# Substitutions in a nanobody designed against a RidA family protein

The target was a RidA family protein from Micrococcales, possibly one domain of it. Its site consisted of one face of a helix and the neighbouring loops, and the binder was a 121-residue nanobody (VHH).

Target sequence: MSLEFSNTPEVHAPLGTYSHVVKTPADAGLVYISGQVPVRQDGTWPKSFAEQADQVFANLAAHLAAEGLTPSDVIKVNSYIVDHEGDPGALLRARTKHFGDHLPAATGILIAGLINPEWKLEAEVIAIRR

Starting nanobody: QVQLVESGGGLVQAGGSLRLSCAASGFKSNSPNYYWYRQAPGKEREWVAAIITALRETRYADSVKGRFTISRDNAKNTVYLQMNSLKPEDTAVYYCNVLGRTSSGKFGDYWGQGTQVTVSA

Structure prediction before any mutation:
């Protein structure tokens, strides 16, 4: 049983690359992945926002793979973004690289900062197990 | 079929102006974001300007704010970069980029071939 996506015409069309509603099969299990920060396996992190975004989504993809899942199983992405003057396309480019053509429900919020002030992005996902 | 074709590059003296064009076809009109990037020899490609269509916003890198203007003519499916008060540091190959959905439904990151801009001192 596959995910179903919808955008009711009673609400404005999506303003980006997401779906307004994602519906799951009634008997699907839920998998929650903690917010990922741009930290590499060796405990270091890149400086640029674009590289940090790539690392965060690489970490998310690795967690999905470890659970026997793929990005197409993701139903919600929440992104927490520290304001930056750089490339406004970097986050979506990183997501597209790692998650492909998938359009889950999504929330993106500019925040004042993360626990480490050098980190500019944290992202969490909810996925299903069919 | 997706196509992004830049034009309008050339040689110009410092302080001059150029207008770059990007003919963008094969994309769904309701969602693509449009970007200009540039790459100087031996340097990494850098973002210059963006149209965020859904938010009706334009954004600029600090190095070009007040000098460059990005715009779009929907009737012609063309994105422009008006570059004023050009400096030698603006010398680069300029690339048009679309991050969005094609008319066939495929979502992706699409790049033009680039157009050379050279600003002489």
């Amino acid at each position: 049983m596959s995910l179903e996506f919808s955008n009711t015409p009673e609400v404005h069309a999506p303003l980006g690359t997401y779906s307004h509603v994602v519906k799951t099969p009634a008997d699907a299990g839920l998998v929650y992945i903690s917010g990922q920060v741009p930290v590499r396996q060796d405990g270091t992190w890149p400086k640029s926002f674009a590289e940090q975004a790539d690392q965060v989504f690489a970490n998310l993809a690795a967690h999905l793979a470890a659970e026997g899942l793929t990005p197409s199983d993701v139903i919600k992405v929440n992104s927490y973004i520290v304001d930056h003057e750089g490339d406004p396309g970097a986050l979506l480019r990183a997501r597209t690289k790692h998650f492909g053509d998938h359009l889950p429900a999504a929330t993106g919020i500019l925040i004042a900062g993360l626990i480490n002030p050098e980190w500019k992005l944290e992202a969490e996902v909810i996925a299903i197990r069919r | 079929q997706v196509q992004l074709v830049e034009s309008g590059g050339g040689l110009v003296q410092a302080g001059g102006s150029l207008r770059l064009s990007c003919a963008a076809s094969g994309f769904k009109s309701n969602s693509p974001n449009y970007y200009w990037y540039r790459q100087a020899p031996g340097k990494e490609r850098e973002w210059v300007a963006a149209i965020i269509t859904a938010l009706r916003e334009t954004r600029y890198a600090d190095s070009v704010k007040g000098r460059f203007t990005i715009s779009r003519d929907n009737a012609k499916n063309t994105v422009y970069l008006q570059m004023n008060s050009l400096k030698p540091e603006d010398t680069a190959v300029y690339y048009c980029n679309v991050l969005g959905r094609t008319s066939s439904g495929k979502f992706g990151d699409y790049w033009g071939q680039g157009t050379q801009v050279t600003v002489s001192a």

The target's helix presented Gly89, Leu92, Arg93 and Thr96. It was flanked by an acidic loop from His84 to Pro88 and a loop bearing Asp101, with another loop, Pro14 to Thr17, nearby. Numbering is sequential along each chain and follows no antibody scheme.

All structures and binding outcomes here came from computation, and none was measured.

## Ala54Tyr + Arg59Leu + Asn97Trp

The binder bearing Ala54Tyr + Arg59Leu + Asn97Trp was predicted to stick to the target far worse than the starting design. It could not be placed reliably on the target. In CDR3, Asn97 had hydrogen-bonded to target Arg93, and a bulky tryptophan may have disrupted that pairing. The CDR2 changes beside target Leu15 and Pro88 could also have contributed.

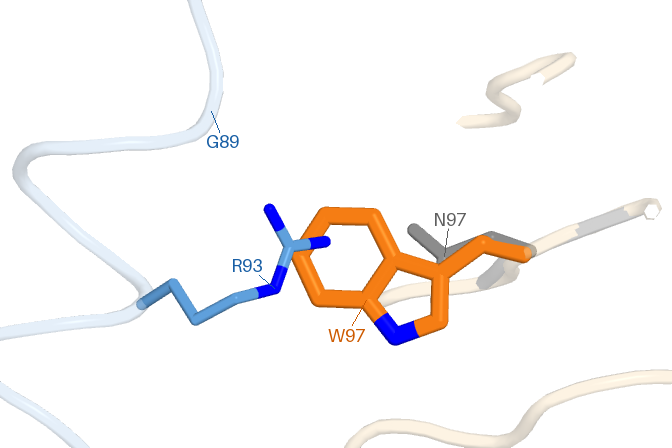
Asn97Trp overlaid on the earlier pose near target Gly89 and Arg93, with the old side chain gray, the new one orange and target residues blue. Here and below, any dashes link polar atoms that lie close in one sampled model; the text goes by what most predictions agree on, which may be fewer bonds.

## Leu99Phe + Phe107Val + Asp109Val

After Leu99Phe + Phe107Val + Asp109Val, the binder was expected to bind far more loosely than the starting design. Leu99 and Phe107 had covered target Leu92, while Asp109 had formed a salt bridge with target Arg93. Valine cannot supply that charge, but with no dependable model of the complex, the cause remained uncertain.

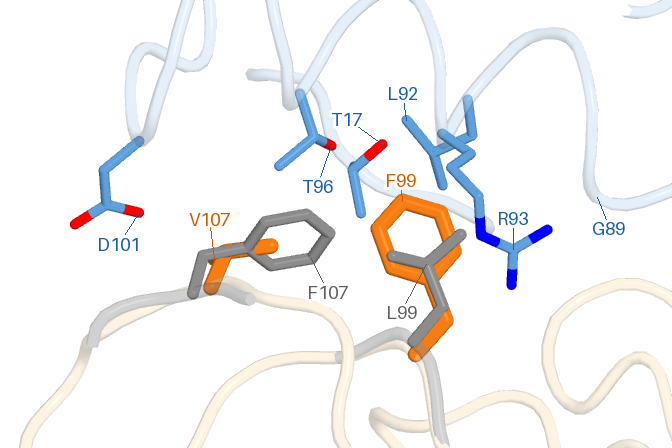
Leu99Phe and Phe107Val overlaid on the earlier pose, near target Thr17, Leu92 and Thr96.

## Tyr35Asn + Arg59Gly + Lys106Arg

Introduced into the starting design, Tyr35Asn + Arg59Gly + Lys106Arg was a large setback for predicted binding. Tyr35 in CDR1 had rested against target Gly89, while Arg59 and Lys106 had only grazed the target. Shortening the first two side chains may have removed support near the start of the helix, though no reliable pose emerged to confirm it.

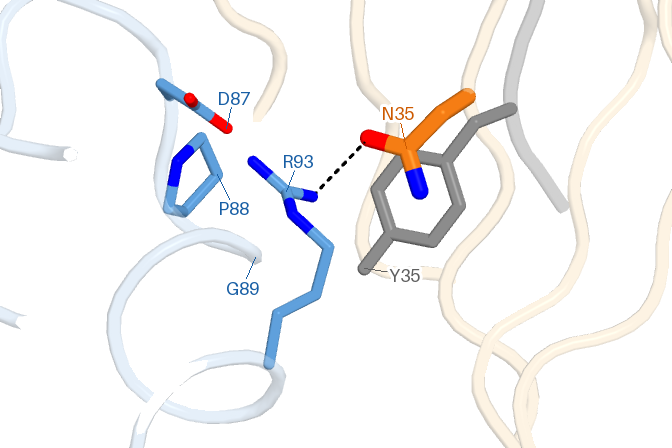
Tyr35Asn beside target Asp87, Pro88, Gly89 and Arg93.

## Ala54Lys + Thr58Ile

The binder bearing Ala54Lys + Thr58Ile was predicted to hold the target better than the starting design, and it became the best design so far. In CDR2, Lys54 kept alanine's contact with target Leu15 and added a hydrogen bond to the backbone of target Pro14. Lysine suits such a spot because its long hydrocarbon stem ends in a hydrogen-bond donor.

Position 58 made no lasting contact before or after. Elsewhere, binder Leu55 settled against target Leu15, binder Arg59 bonded to the backbone of target Gly86, and binder Asp62 no longer sat close to the like-charged target Glu85. Lys54 was the more obvious contributor, but it was not tested alone.

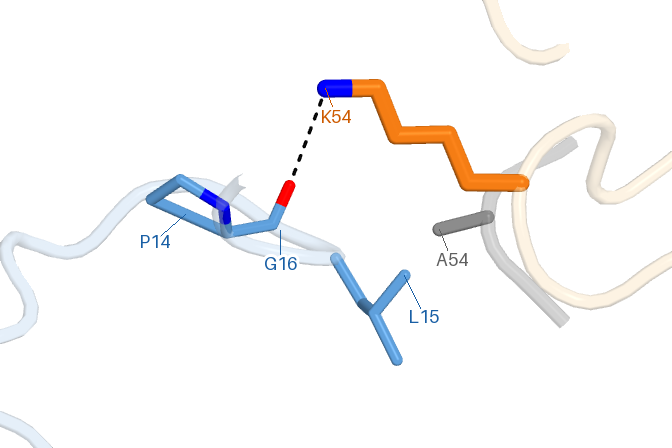
Ala54Lys beside target Pro14, Leu15 and Gly16.

## Tyr35Asp + Leu99Glu + Phe107Leu

After Tyr35Asp + Leu99Glu + Phe107Leu, modelled binding was far looser than for the best design so far. The binder found no convincing pose. Its Tyr35 had lain against target Pro88 and Gly89, and its Leu99 and Phe107 along the helix. Burying two carboxylates on this partly nonpolar surface would probably be costly, even with target Arg93 nearby.

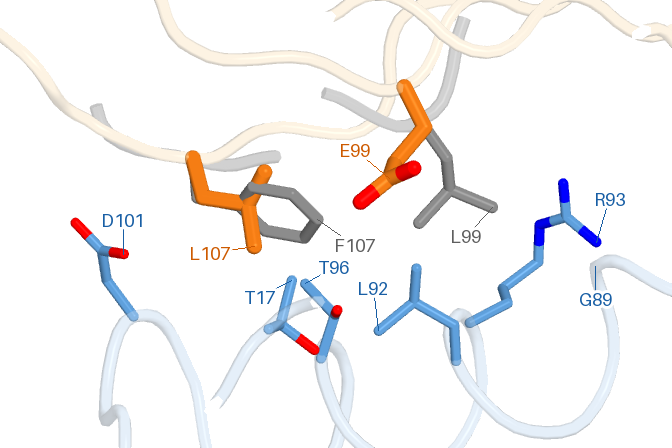
Leu99Glu and Phe107Leu overlaid on the earlier pose, near target Leu92, Arg93 and Thr96.

## Ile52Phe + Arg101Lys

Introduced into the best design so far, Ile52Phe + Arg101Lys was a setback for predicted binding. Phe52 in CDR2 still met target Pro88, but Lys101 in CDR3 lost the salt bridge that arginine had made with target Asp101, perhaps through its shorter reach. Binder Arg59 also let go of target Gly86 and Pro88, and binder Leu99 of target Arg93, so either substitution could have mattered.

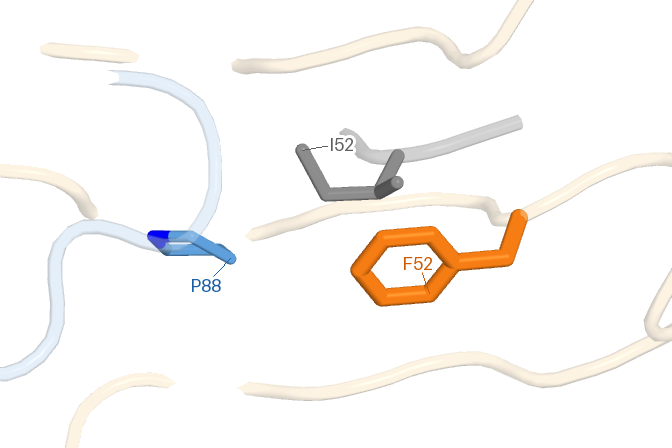
Ile52Phe beside target Pro88.

## Tyr35Arg + Leu99Tyr + Gly105Leu

The variant bearing Tyr35Arg + Leu99Tyr + Gly105Leu was predicted to stick far worse than the best design so far. Its placement was uncertain. Tyr35 and Leu99 had both touched target Gly89, where the lack of a side chain allows a close approach, and their longer replacements may have fitted poorly. Gly105 had only brushed target Asp101.

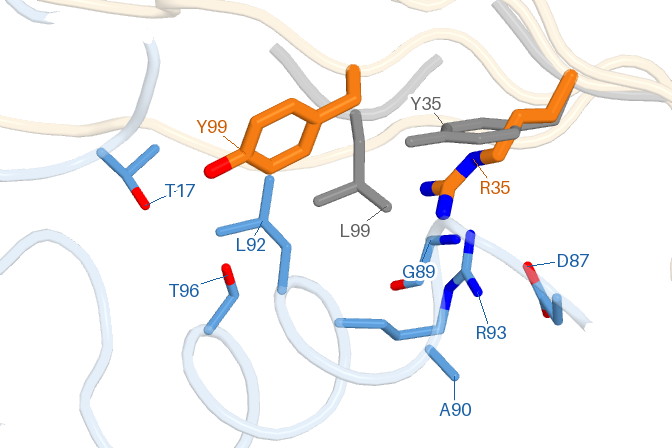
Leu99Tyr and Tyr35Arg overlaid on the earlier pose, near target Asp87, Gly89, Leu92 and Arg93.

## Leu55Lys + Arg59Met

After Leu55Lys + Arg59Met, the binder was expected to bind far more loosely than the best design so far. Leu55 had made a hydrophobic contact with target Leu15, and Arg59 had hydrogen-bonded to the target backbone at His84, Glu85 and Gly86. Lysine adds charge to the first contact and methionine lacks donors for the second. Both were plausible causes, but no trustworthy pose was obtained.

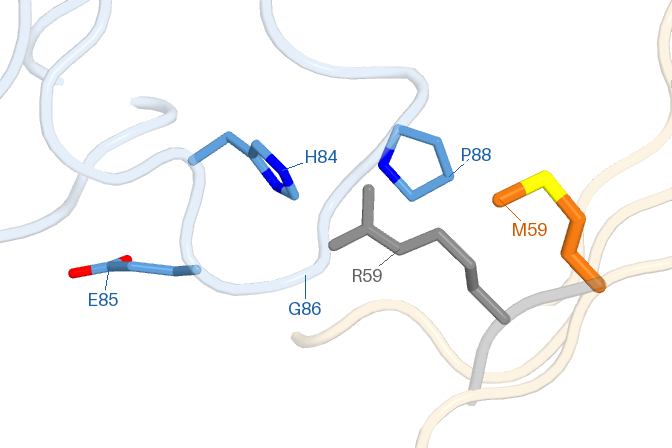
Arg59Met beside target His84, Glu85, Gly86 and Pro88.

## Asn97Lys + Gly108Leu

Asn97Lys + Gly108Leu was a large setback for computed binding relative to the best design so far. Lysine put a positive charge where Asn97 had hydrogen-bonded to target Arg93, suggesting repulsion. Leucine also replaced a flexible glycine near target Thr96. The complex could not be modelled with confidence.

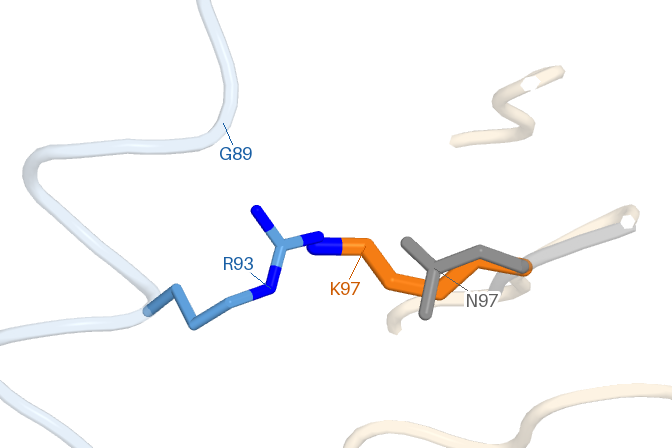
Asn97Lys overlaid on the earlier pose, near target Gly89 and Arg93.

## Ala50Leu + Lys106Pro + Gly108Phe

The binder bearing Ala50Leu + Lys106Pro + Gly108Phe was predicted to attach far worse than the best design so far. The original residues had only skimmed target Pro88, Asp101 and Thr96, respectively. No clear pose emerged, possibly because there was little room for extra bulk or because proline and the loss of glycine reshaped CDR3.

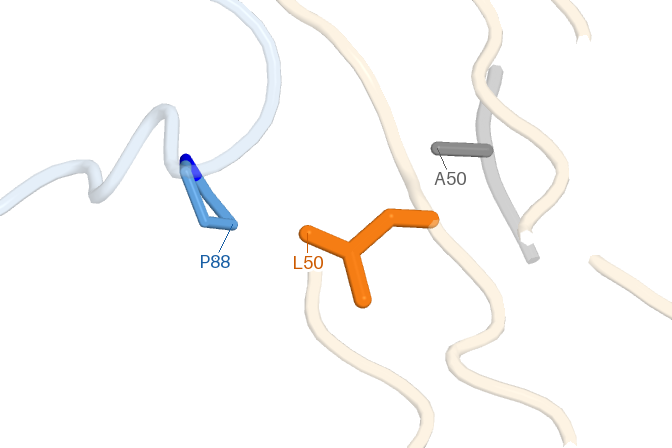
Ala50Leu beside target Pro88.

## Tyr35Leu + Phe107Pro

After Tyr35Leu + Phe107Pro, predicted binding was looser than for the best design so far. Phe107 had spanned target Thr17, Leu92 and Thr96, whereas proline touched target Gly100 and Asp101. Leu35 kept only slight contact, and binder Arg59 lost its bond to target Gly86. Proline's rigidity and missing backbone NH may have suited position 107 poorly, although its effect was not isolated.

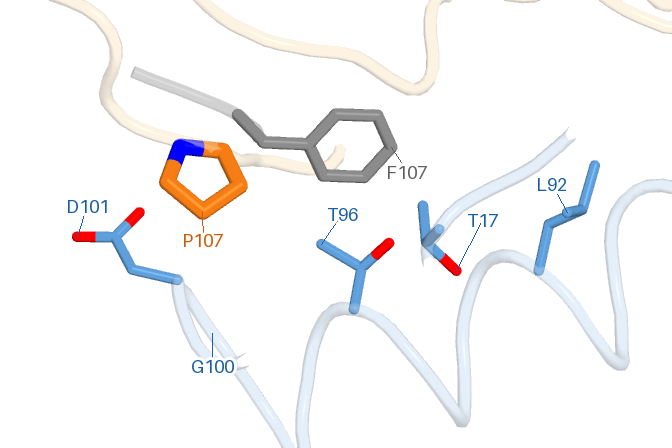
Phe107Pro among target Thr17, Leu92, Thr96, Gly100 and Asp101.

## Tyr35Asn + Arg101Lys

Introduced into the best design so far, Tyr35Asn + Arg101Lys was a setback for modelled binding. Asn35 lost tyrosine's packing against target Pro88 and Gly89, and binder Lys101 again failed to pair with target Asp101. The bond from binder Arg59 to target Gly86 also disappeared. These losses, with nothing gained in return, may explain the decline.

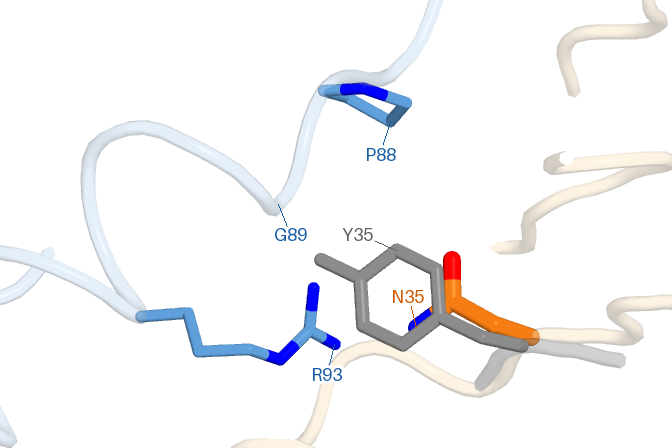
Tyr35Asn beside target Pro88, Gly89 and Arg93.

## Ser31Asp + Lys106Arg + Phe107Ile

The binder bearing Ser31Asp + Lys106Arg + Phe107Ile was predicted to stick better than the best design so far, and all three substitutions were carried forward. Arg106 formed a salt bridge with target Asp101, which lysine had hardly reached. Ile107 left the helix but kept target Thr17, lay against target Asp101 and Leu103, and hydrogen-bonded to that aspartate through its own backbone.

Binder Leu99 picked up target Thr96, while Asp31 in CDR1 made no stable contact. The new hold on the target's Asp101 loop apparently outweighed the loss of binder Arg101's salt bridge and of binder Arg59's bond to target Gly86.

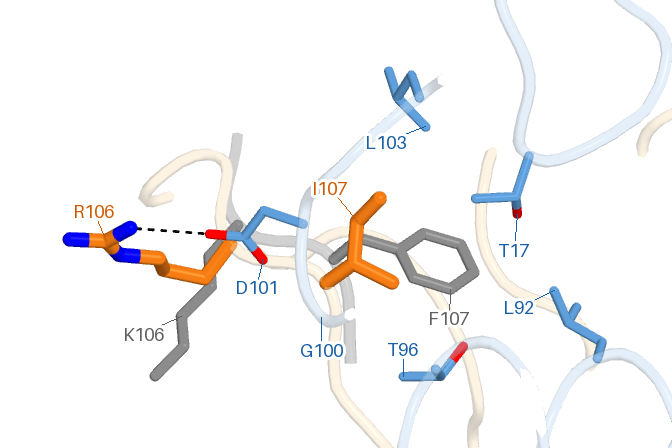
Phe107Ile and Lys106Arg near target Thr17, Thr96, Asp101 and Leu103.

## Asn97Ser + Arg106Val + Gly108Lys

After Asn97Ser + Arg106Val + Gly108Lys, the binder was expected to bind far more loosely than the best design so far. Ser97 preserved the hydrogen bond to target Arg93, and Lys108 found no steady partner. Val106 touched target Asp101 without a salt bridge, Ile107 lost its packing there, and Leu99 left target Thr96. A disturbed CDR3 may have outweighed the contacts that CDR2 gained with target Pro88 and Pro14.

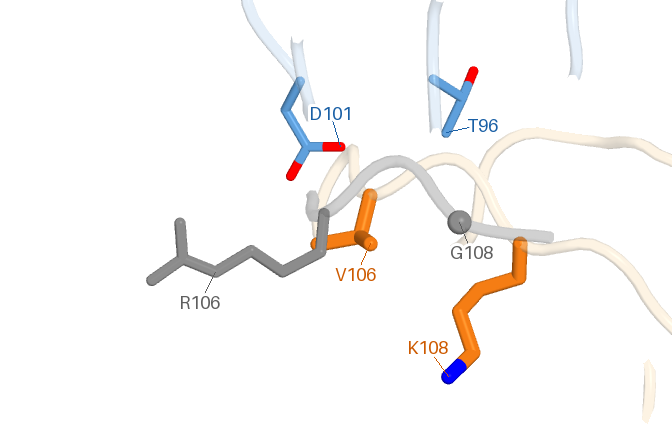
Arg106Val and Gly108Lys near target Thr96 and Asp101.

## Pro32Asp + Ile52Met + Leu99Ile

Introduced into the best design so far, Pro32Asp + Ile52Met + Leu99Ile was neutral for predicted binding and was not kept. Met52 still met target Pro88, and Ile99 still covered target Leu92, Arg93 and Thr96, suggesting that similar aliphatic side chains could do the same work. Position 32 stayed out of contact. Binder Arg59 gained a bond to the backbone of target His84, while binder Tyr37 lost its packing against target Arg93.

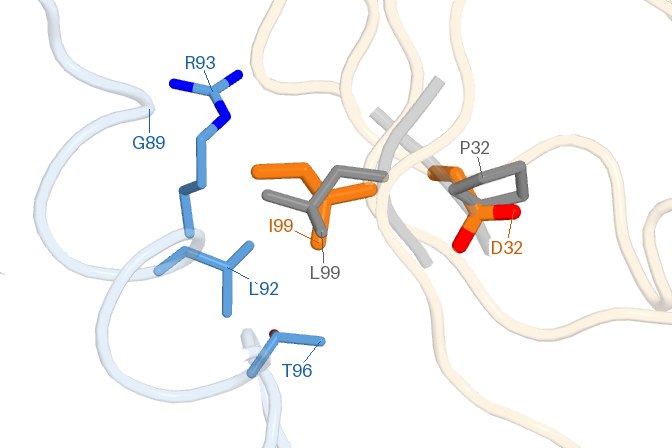
Leu99Ile and Pro32Asp, with target Gly89, Leu92, Arg93 and Thr96.

## Thr53Val + Leu99Ile

The variant bearing Thr53Val + Leu99Ile was predicted to hold the target less well than the best design so far. Ile99 stayed on the helix, trading target Thr96 for Gly89, and binder Lys54 regained its bond to target Pro14. Position 53 in CDR2 had no lasting contact with either side chain. The contacts did not explain the decline.

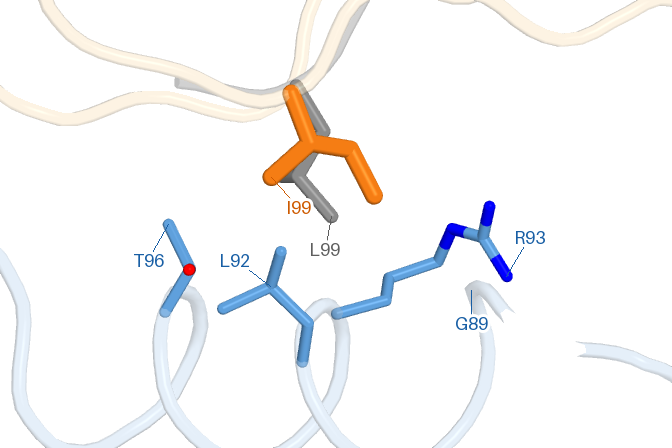
Leu99Ile beside target Gly89, Leu92, Arg93 and Thr96.

## Ile52Met + Leu99Ile + Arg101Pro

After Ile52Met + Leu99Ile + Arg101Pro, computed binding was about as before, and the best design so far was unchanged. Met52 and Ile99 maintained packing against target Pro88 and the helix, while binder Lys54 and Arg59 gained bonds to the target backbone. Binder Arg101 by then only grazed target Leu103, so proline probably had little contact to take away.

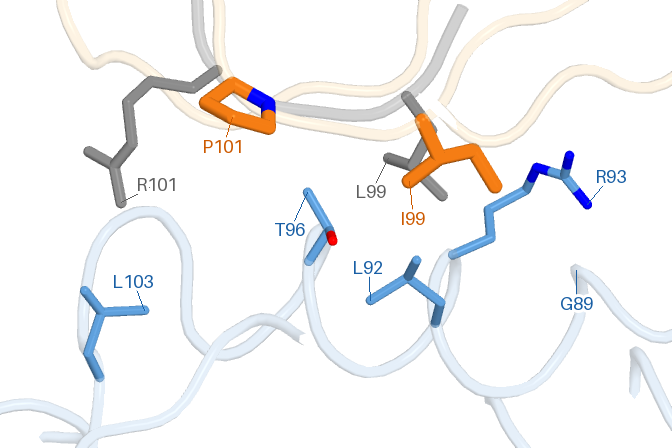
Leu99Ile and Arg101Pro, with target Leu92, Arg93, Thr96 and Leu103.

## Pro32Asp + Tyr35Leu + Thr102Ser

Introduced into the best design so far, Pro32Asp + Tyr35Leu + Thr102Ser was an improvement for predicted binding and was kept. Leu35 only brushed target Asp87 and Gly89, where tyrosine had rested on target Pro88 and Gly89. Positions 32 and 102 made no stable contact before or after.

Binder Ala50 gained packing against target Pro88, and binder Leu99 shifted from target Thr96 to Gly89. Packing was lost between binder Tyr37 and target Arg93, and between binder Ile107 and target Asp101. This mixed exchange gave no clear reason for the gain.

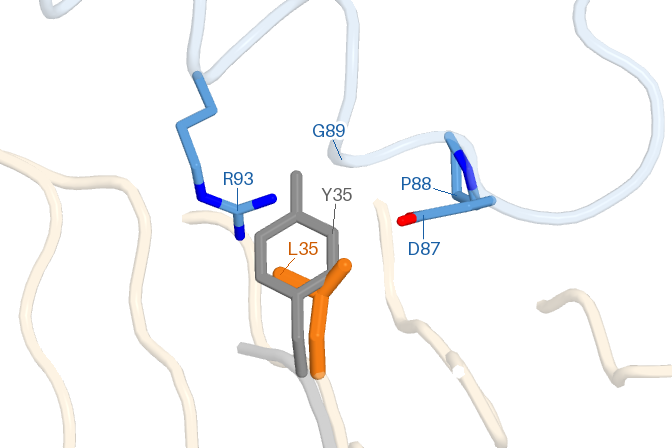
Tyr35Leu beside target Asp87, Pro88, Gly89 and Arg93.

## The resulting design and the target's preferences

The best design overall carried Ser31Asp + Pro32Asp + Tyr35Leu + Ala54Lys + Thr58Ile + Thr102Ser + Lys106Arg + Phe107Ile. It was predicted to bind far better than the start, with moderate confidence in the modelled interface.

Final nanobody: QVQLVESGGGLVQAGGSLRLSCAASGFKSNDDNYLWYRQAPGKEREWVAAIITKLREIRYADSVKGRFTISRDNAKNTVYLQMNSLKPEDTAVYYCNVLGRSSSGRIGDYWGQGTQVTVSA

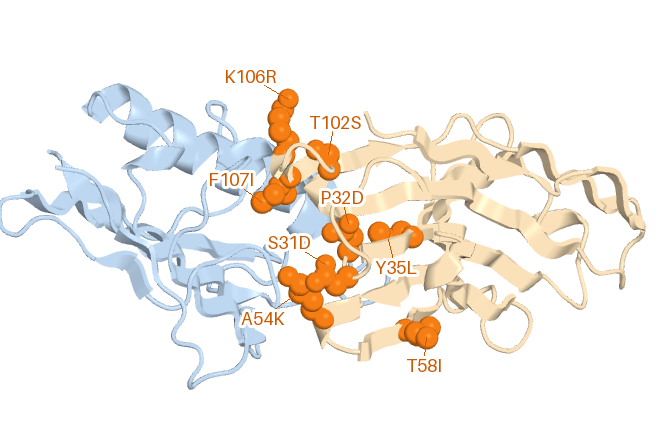
The final complex, with the target pale blue, the binder pale orange and side chains that differ from the start as orange spheres.

Because substitutions were always combined, preferences at single positions remained inferences. The predictions favored polar and acidic partners around target Arg93: binder Tyr37 and Asn97 made hydrogen bonds and Asp109 a salt bridge, with Trp111 packed alongside. They favored nonpolar cover for target Pro88, from binder Trp47, Ala50 and an aliphatic residue at 52, with Arg59 retained beside them. Against the helix, they favored leucine at binder position 99, with isoleucine tolerated in some combinations.

At the edges, the predictions favored binder Lys54 and Leu55 against target Leu15, and binder Ile107 between target Thr17 and Asp101. An arginine near that aspartate also appeared useful, although the salt bridge from binder Arg106 was not among the final contacts. Position 35 did not need an aromatic ring.

The predictions went against combinations that put charged or aromatic residues at binder position 99, lysine or tryptophan at 97, or charged residues or asparagine at 35, and against those that replaced binder Arg59, Gly108 or Asp109 or put proline at 106 or 107.